A minibinder against a TonB C-terminal domain-containing protein

The binder covers a patch of beta strands, with neighbouring loops and helices, on a TonB C-terminal domain-containing protein from Allomuricauda. This surface mixes aromatic and aliphatic side chains with charged ones.

The target sequence, possibly one domain of the protein, is: MDFKHLLLVLSIVLLSCDSNKKDKKQPYPRWVGDISHDPNIDEENFKLCHGDDHIYQYFNMQRGLQFEGEKIAVERYFLKNYQPVKTNQSGWIRVRFIVNCKGETGRFRMLESDENYKERPFDKKISKQLVTLSKALKGWKIQTKDDEPIDYYQYLIFKIKNGEIEKVMP

The starting design, a helical minibinder of 85 residues, is: MKEKVEEILELASKIERLIDAKKDKEIIKNFKKEIRENPEKMAEIAEYISPLFYGYTDSPNPEIRFSAIKILFLMDDVIEYLENQ

Predicted structure:
Amino acid sequence: MDFKHLLLVLSIVLLSCDSNKKDKKQPYPRWVGDISHDPNIDEENFKLCHGDDHIYQYFNMQRGLQFEGEKIAVERYFLKNYQPVKTNQSGWIRVRFIVNCKGETGRFRMLESDENYKERPFDKKISKQLVTLSKALKGWKIQTKDDEPIDYYQYLIFKIKNGEIEKVMP
Amino acid sequence: MKEKVEEILELASKIERLIDAKKDKEIIKNFKKEIRENPEKMAEIAEYISPLFYGYTDSPNPEIRFSAIKILFLMDDVIEYLENQ
């Protein structure tokens, strides 16, 4: 009469497959670095839900941007709130950050370059505005994987021409 | 639209030559084939390929970064054009 206990033991062993879910990975590795917490620049009140090793790489260009109102809403927000700066500075600014499982944002990092992709700080009136506006932007959607809310990376790329925002991506 | 698609193809070929990742080269080859044969499907194609190019905006090689960002903007331009037809 031990077959029922044997089946329970086999079921417990099969349920130990939780470690195999950790090996289910994104389709392809990407050249994307982690954003470690930096107490000198990061807000203390932003928390990851699942720890540094469990932040998903995610972005979407097709109007499926994970933001309420999608691409158009993000574009309107920056066009409304950004005040152009009188300068001939042109190039690209990429802002990268984390959206946590509650839709909160943190760990902002900025890459600034000229039109030839040589690192060049923009005038602070440009870069400070974009960081401030990016931090204040609300509406990032909560994403799920296997019915669990996740932490994920997000990008904003600004094309700047003569101190004006020409385009925002995604 | 034809000029922007050709520019995307040239930039994608540059990235393909400059990277070492064999899996990514194959993805880029398929992307080039897809936009060459079906440029009107750019919105669908961009949904699958954009994570790759967003990742390459982190490349330490400036030629790869520049090409990746430009492809992203050009694809968006093509999608806008198609939506206004």

All structures and binding effects described here come from prediction, not measurement. Each trial changes the parent, meaning the best binder so far, and is compared with it.

Introduced into the starting binder, p.Thr57Ile is a large setback for predicted binding. Thr57, in the binder's third helix, hydrogen bonds to target Arg94 through both side chain and backbone. Isoleucine has no hydroxyl to offer the arginine, which may be why the variant cannot be placed reliably on the target.

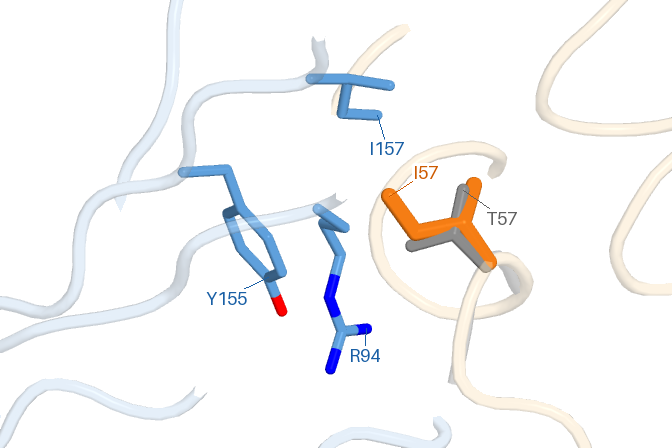
The p.Thr57Ile side chain laid onto the parent's pose near target Arg94, Tyr155 and Ile157, with the old side chain gray, the new one orange and target residues blue. Only one of the repeated predictions is pictured each time, with dashes for its possible hydrogen bonds; the text follows the consensus of the predictions, so the two can differ.

The binder with p.Ala21Ser and p.Phe66Ile is predicted to be a much stronger hit than the parent. Loop position 21 makes no lasting target contact either way. In the fourth helix, Phe66 rests against target Tyr117, whereas Ile66 also reaches Trp92 and Asn116. The binder settles differently, its Asp24 pairing with target Arg30 and its Tyr48 backbone bonding to that of target Tyr28. A better fit of the compact isoleucine is plausible, though neither change is tested alone. Both are carried forward.

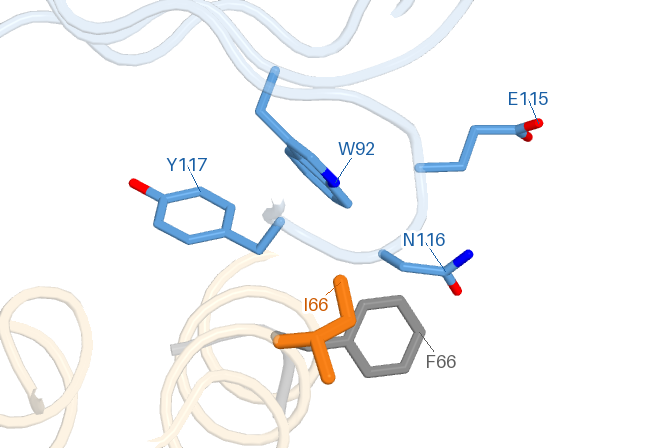
The p.Phe66Ile change beside target Trp92, Asn116 and Tyr117.

For the p.Asp77Lys variant, modelled binding is far weaker than the parent's. Asp77, in the binder's fourth helix, forms a salt bridge with target Lys167. The change turns that attraction into probable repulsion, and no dependable binding arrangement emerges.

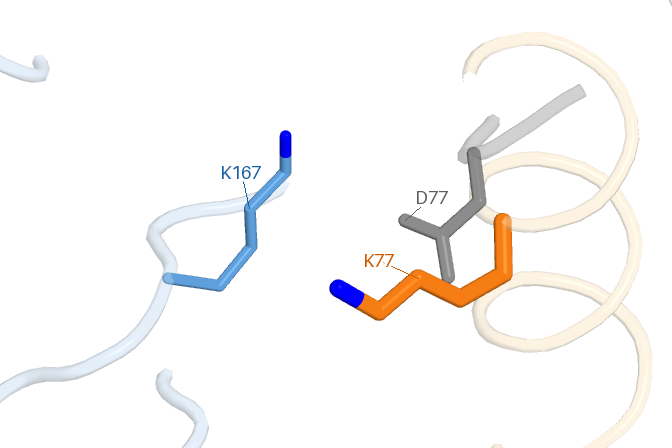
The p.Asp77Lys change with target Lys167.

The variant with p.Asp24Asn and p.Phe73Met is expected to bind the target much worse. In the second helix, neutral Asn24 gives up the salt bridge to target Arg30 and only grazes Trp31. In the fourth, Phe73 lies across target Trp92, Ile157, Lys159, Lys167 and Met169, but flexible Met73 keeps only Trp92 and Met169. The binder also moves, and either loss could be responsible.

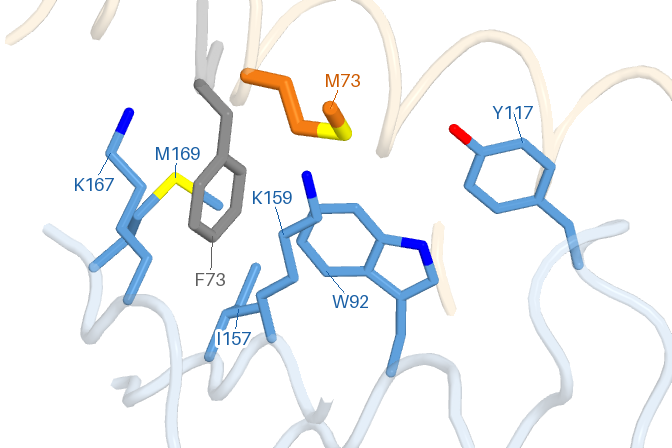
The p.Phe73Met change among target Trp92, Ile157, Lys159, Lys167 and Met169.

The predicted annotation for p.Pro51Trp with p.Arg65Met is strongly affinity-reducing. In the third helix, Trp51 keeps proline's contact with target Phe59 and adds Tyr58 and Gln62. In the fourth, Arg65 lies along target Tyr117 and hydrogen bonds to its backbone; Met65 does neither and merely brushes Trp92 and Leu111. The binder is displaced, perhaps by the bulky ring, the missing bond, or both.

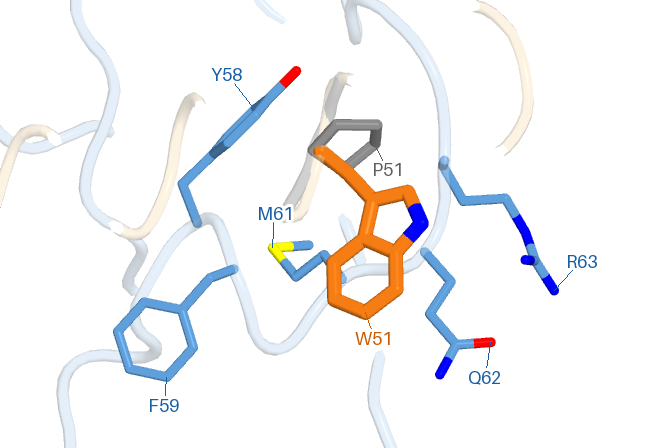
The p.Pro51Trp change near target Tyr58, Phe59 and Gln62, with the old binder laid onto the new pose.

Introduced into the parent, p.Ile66Asn is a major setback for computed binding. Asparagine still meets target Tyr117 but lets go of Trp92 and Asn116, and the repositioned binder loses its contacts with target Tyr28. Since the two side chains are similar in size, the likely problem is a polar amide between aromatic rings.

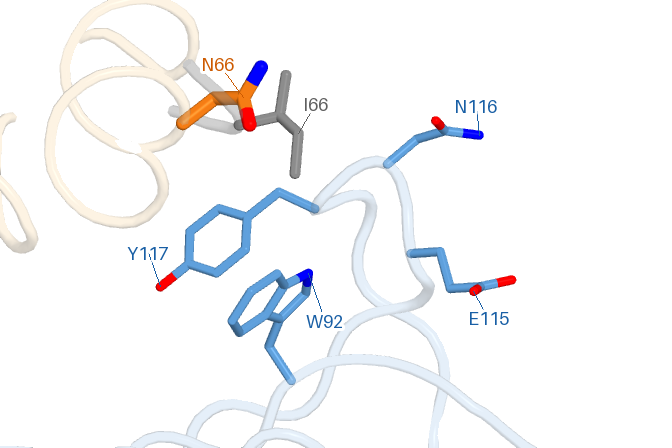
The p.Ile66Asn change beside target Trp92, Asn116 and Tyr117.

The binder with p.Asp58Asn and p.Ile66Trp is a far weaker predicted hit than the parent. In the third helix, Asn58 trades a salt bridge with target Arg94 for hydrogen bonds to Arg94, Arg96 and Tyr155. Trp66 keeps target Trp92 and Tyr117, spreads onto Leu111, Glu112 and Ser113, and hydrogen bonds to Glu119. Meanwhile the binder shifts and loses its links to target Tyr28 and Arg30. The two effects cannot be separated, but extra local contacts need not improve the whole interface.

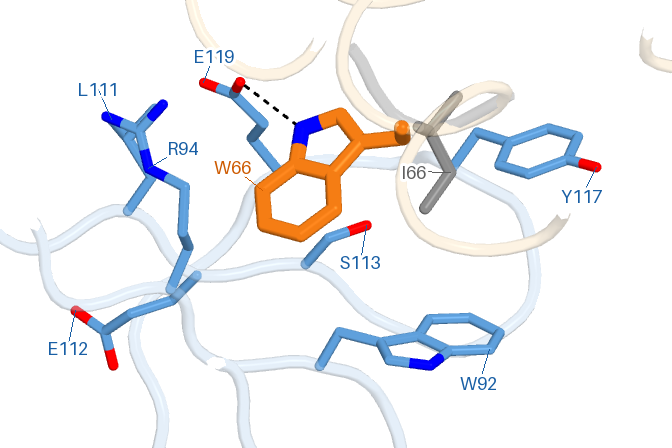
The p.Ile66Trp change among target Trp92, Leu111, Tyr117 and Glu119, with the old binder laid onto the new pose.

With p.Ile66Ser and p.Leu72Val, modelled binding is much weaker than that of the parent. Small, polar Ser66 scarcely reaches target Tyr117 and leaves Trp92 and Asn116, while position 72, on the same helix, only skims target Met169 with either residue. The binder again slides away from target Tyr28 and Arg30. Serine is the likelier cause, given the asparagine result, but valine may contribute.

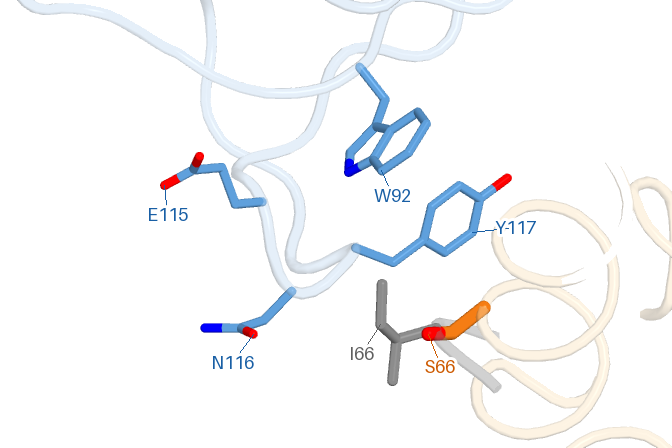
The p.Ile66Ser change beside target Trp92, Asn116 and Tyr117.

The p.Tyr56Ile variant is predicted to bind the target worse. Tyr56, in the binder's third helix, has no consistent target contact in this parent, and isoleucine only grazes target Arg30. The contacts do not explain the loss, although beta-branched residues can fit poorly in helices.

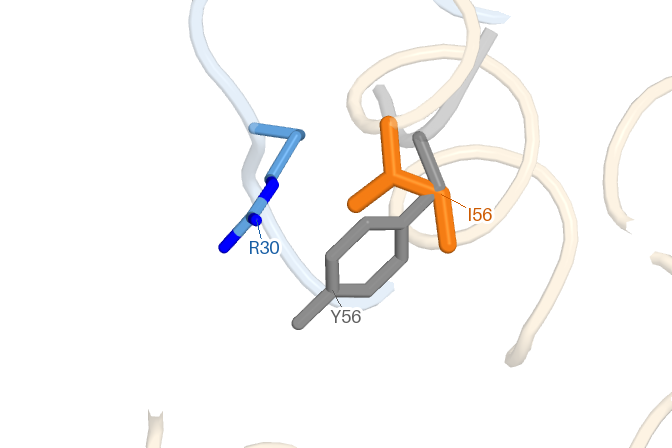
The p.Tyr56Ile change with target Arg30.

The computed annotation for p.Ile79Gln is affinity-reducing. Neither residue at this fourth-helix position holds on to the target, yet the binder moves: its Ile66 leaves target Trp92 and its Tyr48 loses the backbone bond to target Tyr28. Isoleucine may help to hold the binder's own helices in place.

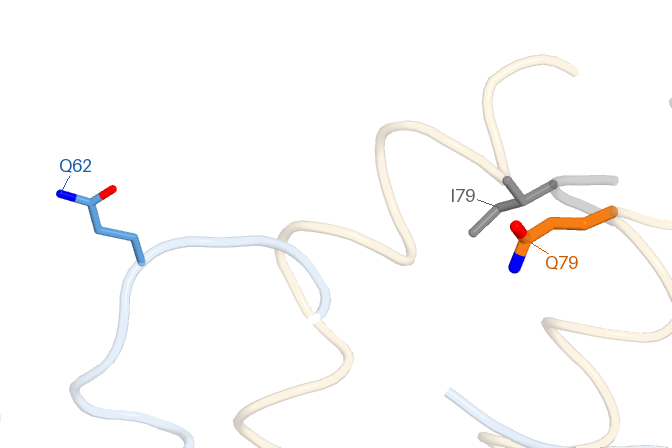
The p.Ile79Gln change with target Gln62.

Introduced together, p.Tyr54Thr and p.Phe73Trp are a severe setback for predicted binding. Tyr54, in the binder's third helix, touches target Val32, Phe59, Arg94, Tyr155 and Ile157, while Phe73 covers the patch around target Trp92 and Met169. The variant has no trustworthy placement. Threonine may leave a gap, tryptophan may crowd its site, or both.

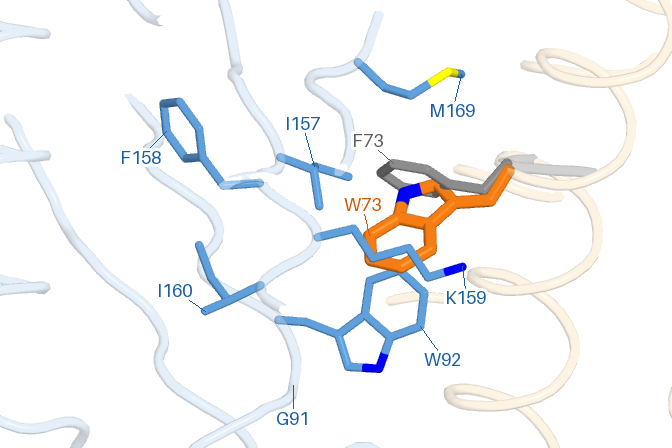
The p.Phe73Trp side chain laid onto the parent's pose among target Trp92, Ile157, Lys159 and Met169.

The binder with p.Pro62Gln is expected to be a stronger hit than the parent. Pro62, early in the fourth helix, hardly reaches target Asn116. Glutamine hydrogen bonds to that residue's backbone and leans against target Lys118. A longer polar side chain seems to suit this loop, even though binder Tyr48 loses its bond to target Tyr28. This change is carried forward.

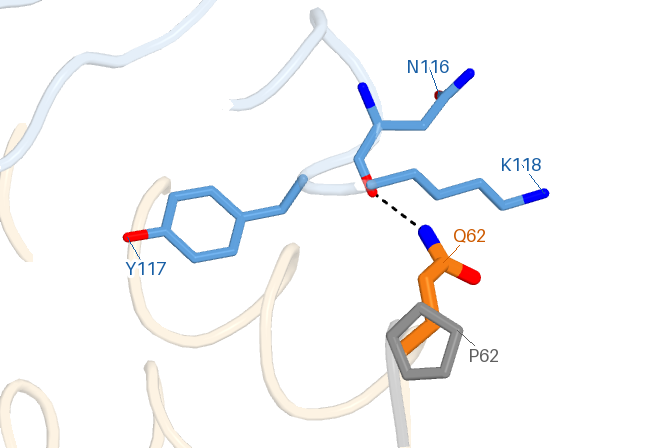
The p.Pro62Gln change beside target Asn116, Tyr117 and Lys118.

For the p.Glu80Ala variant, predicted binding is on par with the parent's. Glu80, late in the binder's fourth helix, forms a salt bridge with target Lys167 but also lies near the negative target Glu75. Alanine removes both the attraction and the repulsion, which may roughly cancel. The parent keeps its glutamate.

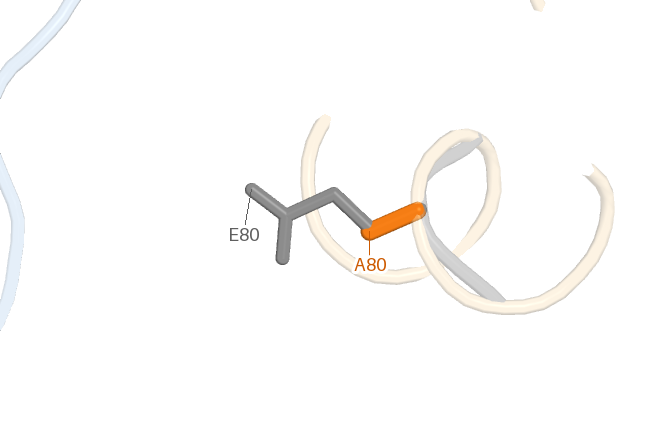
The p.Glu80Ala change, with the old binder laid onto the new pose and no target residue close enough to draw.

The p.Pro51Leu variant binds the target worse in the prediction. Leucine contacts target Phe59 just as proline does, and binder Ser50 now joins it, so lost contacts are not the explanation. Proline may give the third helix a useful local shape, an idea also consistent with the tryptophan variant.

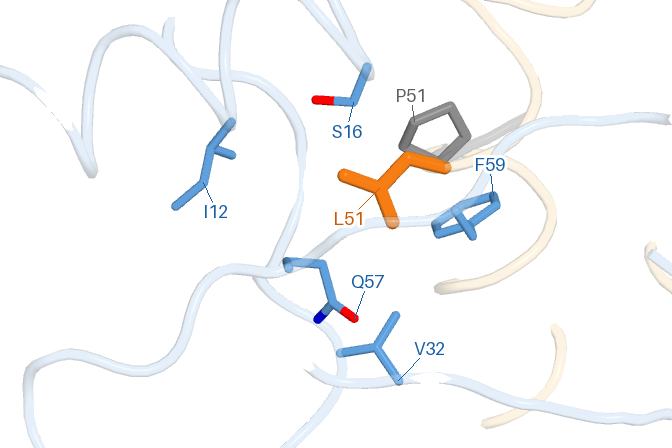
The p.Pro51Leu change near target Val32, Gln57 and Phe59, with the old binder laid onto the new pose.

The modelled annotation for p.Ile69Leu is sharply affinity-reducing. Both residues, in the middle of the binder's fourth helix, touch target Trp92, Tyr117 and Ile157, so the contacts alone give no reason. The two are isomers, which suggests that this hydrophobic site is sensitive to where the side chain branches.

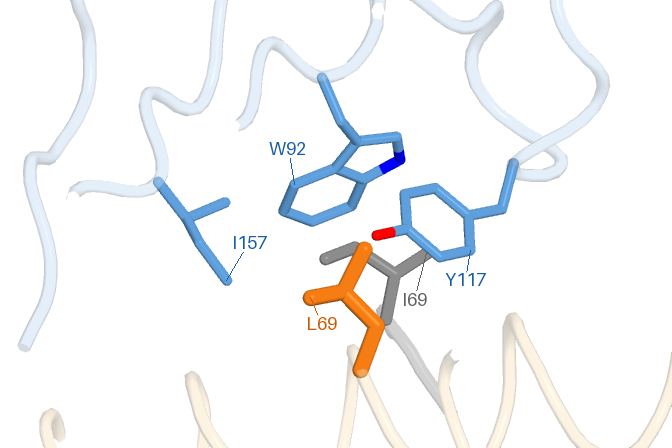
The p.Ile69Leu change among target Trp92, Tyr117 and Ile157.

Introduced into the parent, p.Glu10Lys and p.Ile35Leu are together neutral for predicted binding. These positions, in the first and second helices, make no sustained target contact before or after, which probably explains why even a charge reversal is tolerated. Neither change is kept.

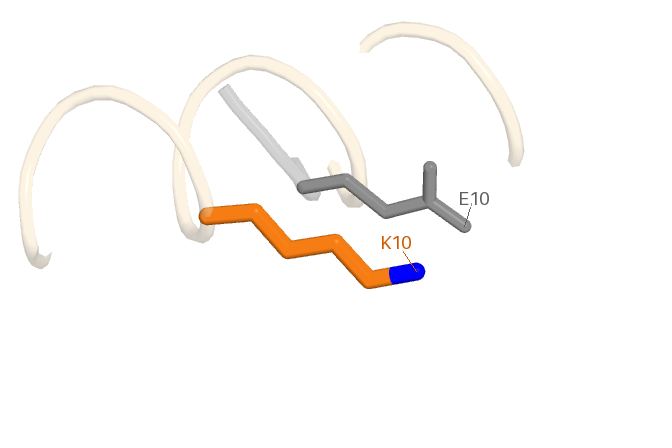
The p.Glu10Lys change, with no target residue close enough to draw.

The binder with p.Arg65Lys is a much weaker computed hit than the parent. Lysine keeps the positive charge but loses both the backbone hydrogen bond and the packing that Arg65 makes with target Tyr117. The binder shifts, and its Ile66 leaves target Trp92. Together with the methionine variant, this suggests that the site needs arginine's reach and flat, hydrogen-bonding guanidinium group.

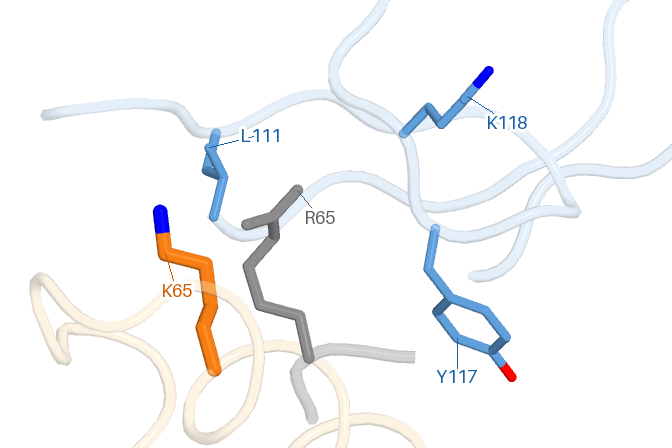
The p.Arg65Lys change near target Leu111, Tyr117 and Lys118.

The best design overall carries p.Ala21Ser, p.Pro62Gln and p.Phe66Ile. It has a confidently modelled interface and is predicted to bind far better than the starting design.

Its sequence is: MKEKVEEILELASKIERLIDSKKDKEIIKNFKKEIRENPEKMAEIAEYISPLFYGYTDSPNQEIRISAIKILFLMDDVIEYLENQ

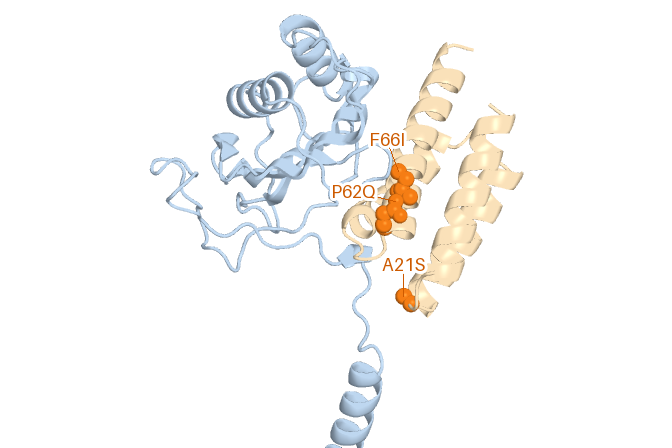
The final complex, with the target pale blue, the binder pale orange and the side chains that differ from the start as orange spheres.

The predictions favor a binder whose fourth helix lays closely fitting hydrophobic side chains over target Trp92, Tyr117, Ile157 and Met169: isoleucine at 66 and 69, and probably phenylalanine at 73, which is only tested alongside other changes. Beside this core, they favor Gln62 and Arg65, which hydrogen bond to the backbone of target Asn116 and Tyr117. Target Lys167 calls for acidic partners, supplied by binder Asp77 and the untested Asp76, while Glu80 appears dispensable.

On the binder's third helix, the predictions favor Pro51 against target Phe59 and keeping Tyr56 and Thr57, which in the final model lie against target Tyr28 and Tyr117 respectively. Binder Tyr54, on target Tyr155 and Ile157, and Asp58, paired with target Arg94, also look worth keeping, though neither is changed alone. The things to avoid are a positive charge at binder position 77, polar residues at 66 or 79, and probably bulky rings at 51 and 66. Even conservative swaps at 65 and 69 carry a large predicted cost, so matching the shape of this surface appears to matter as much as matching its chemistry.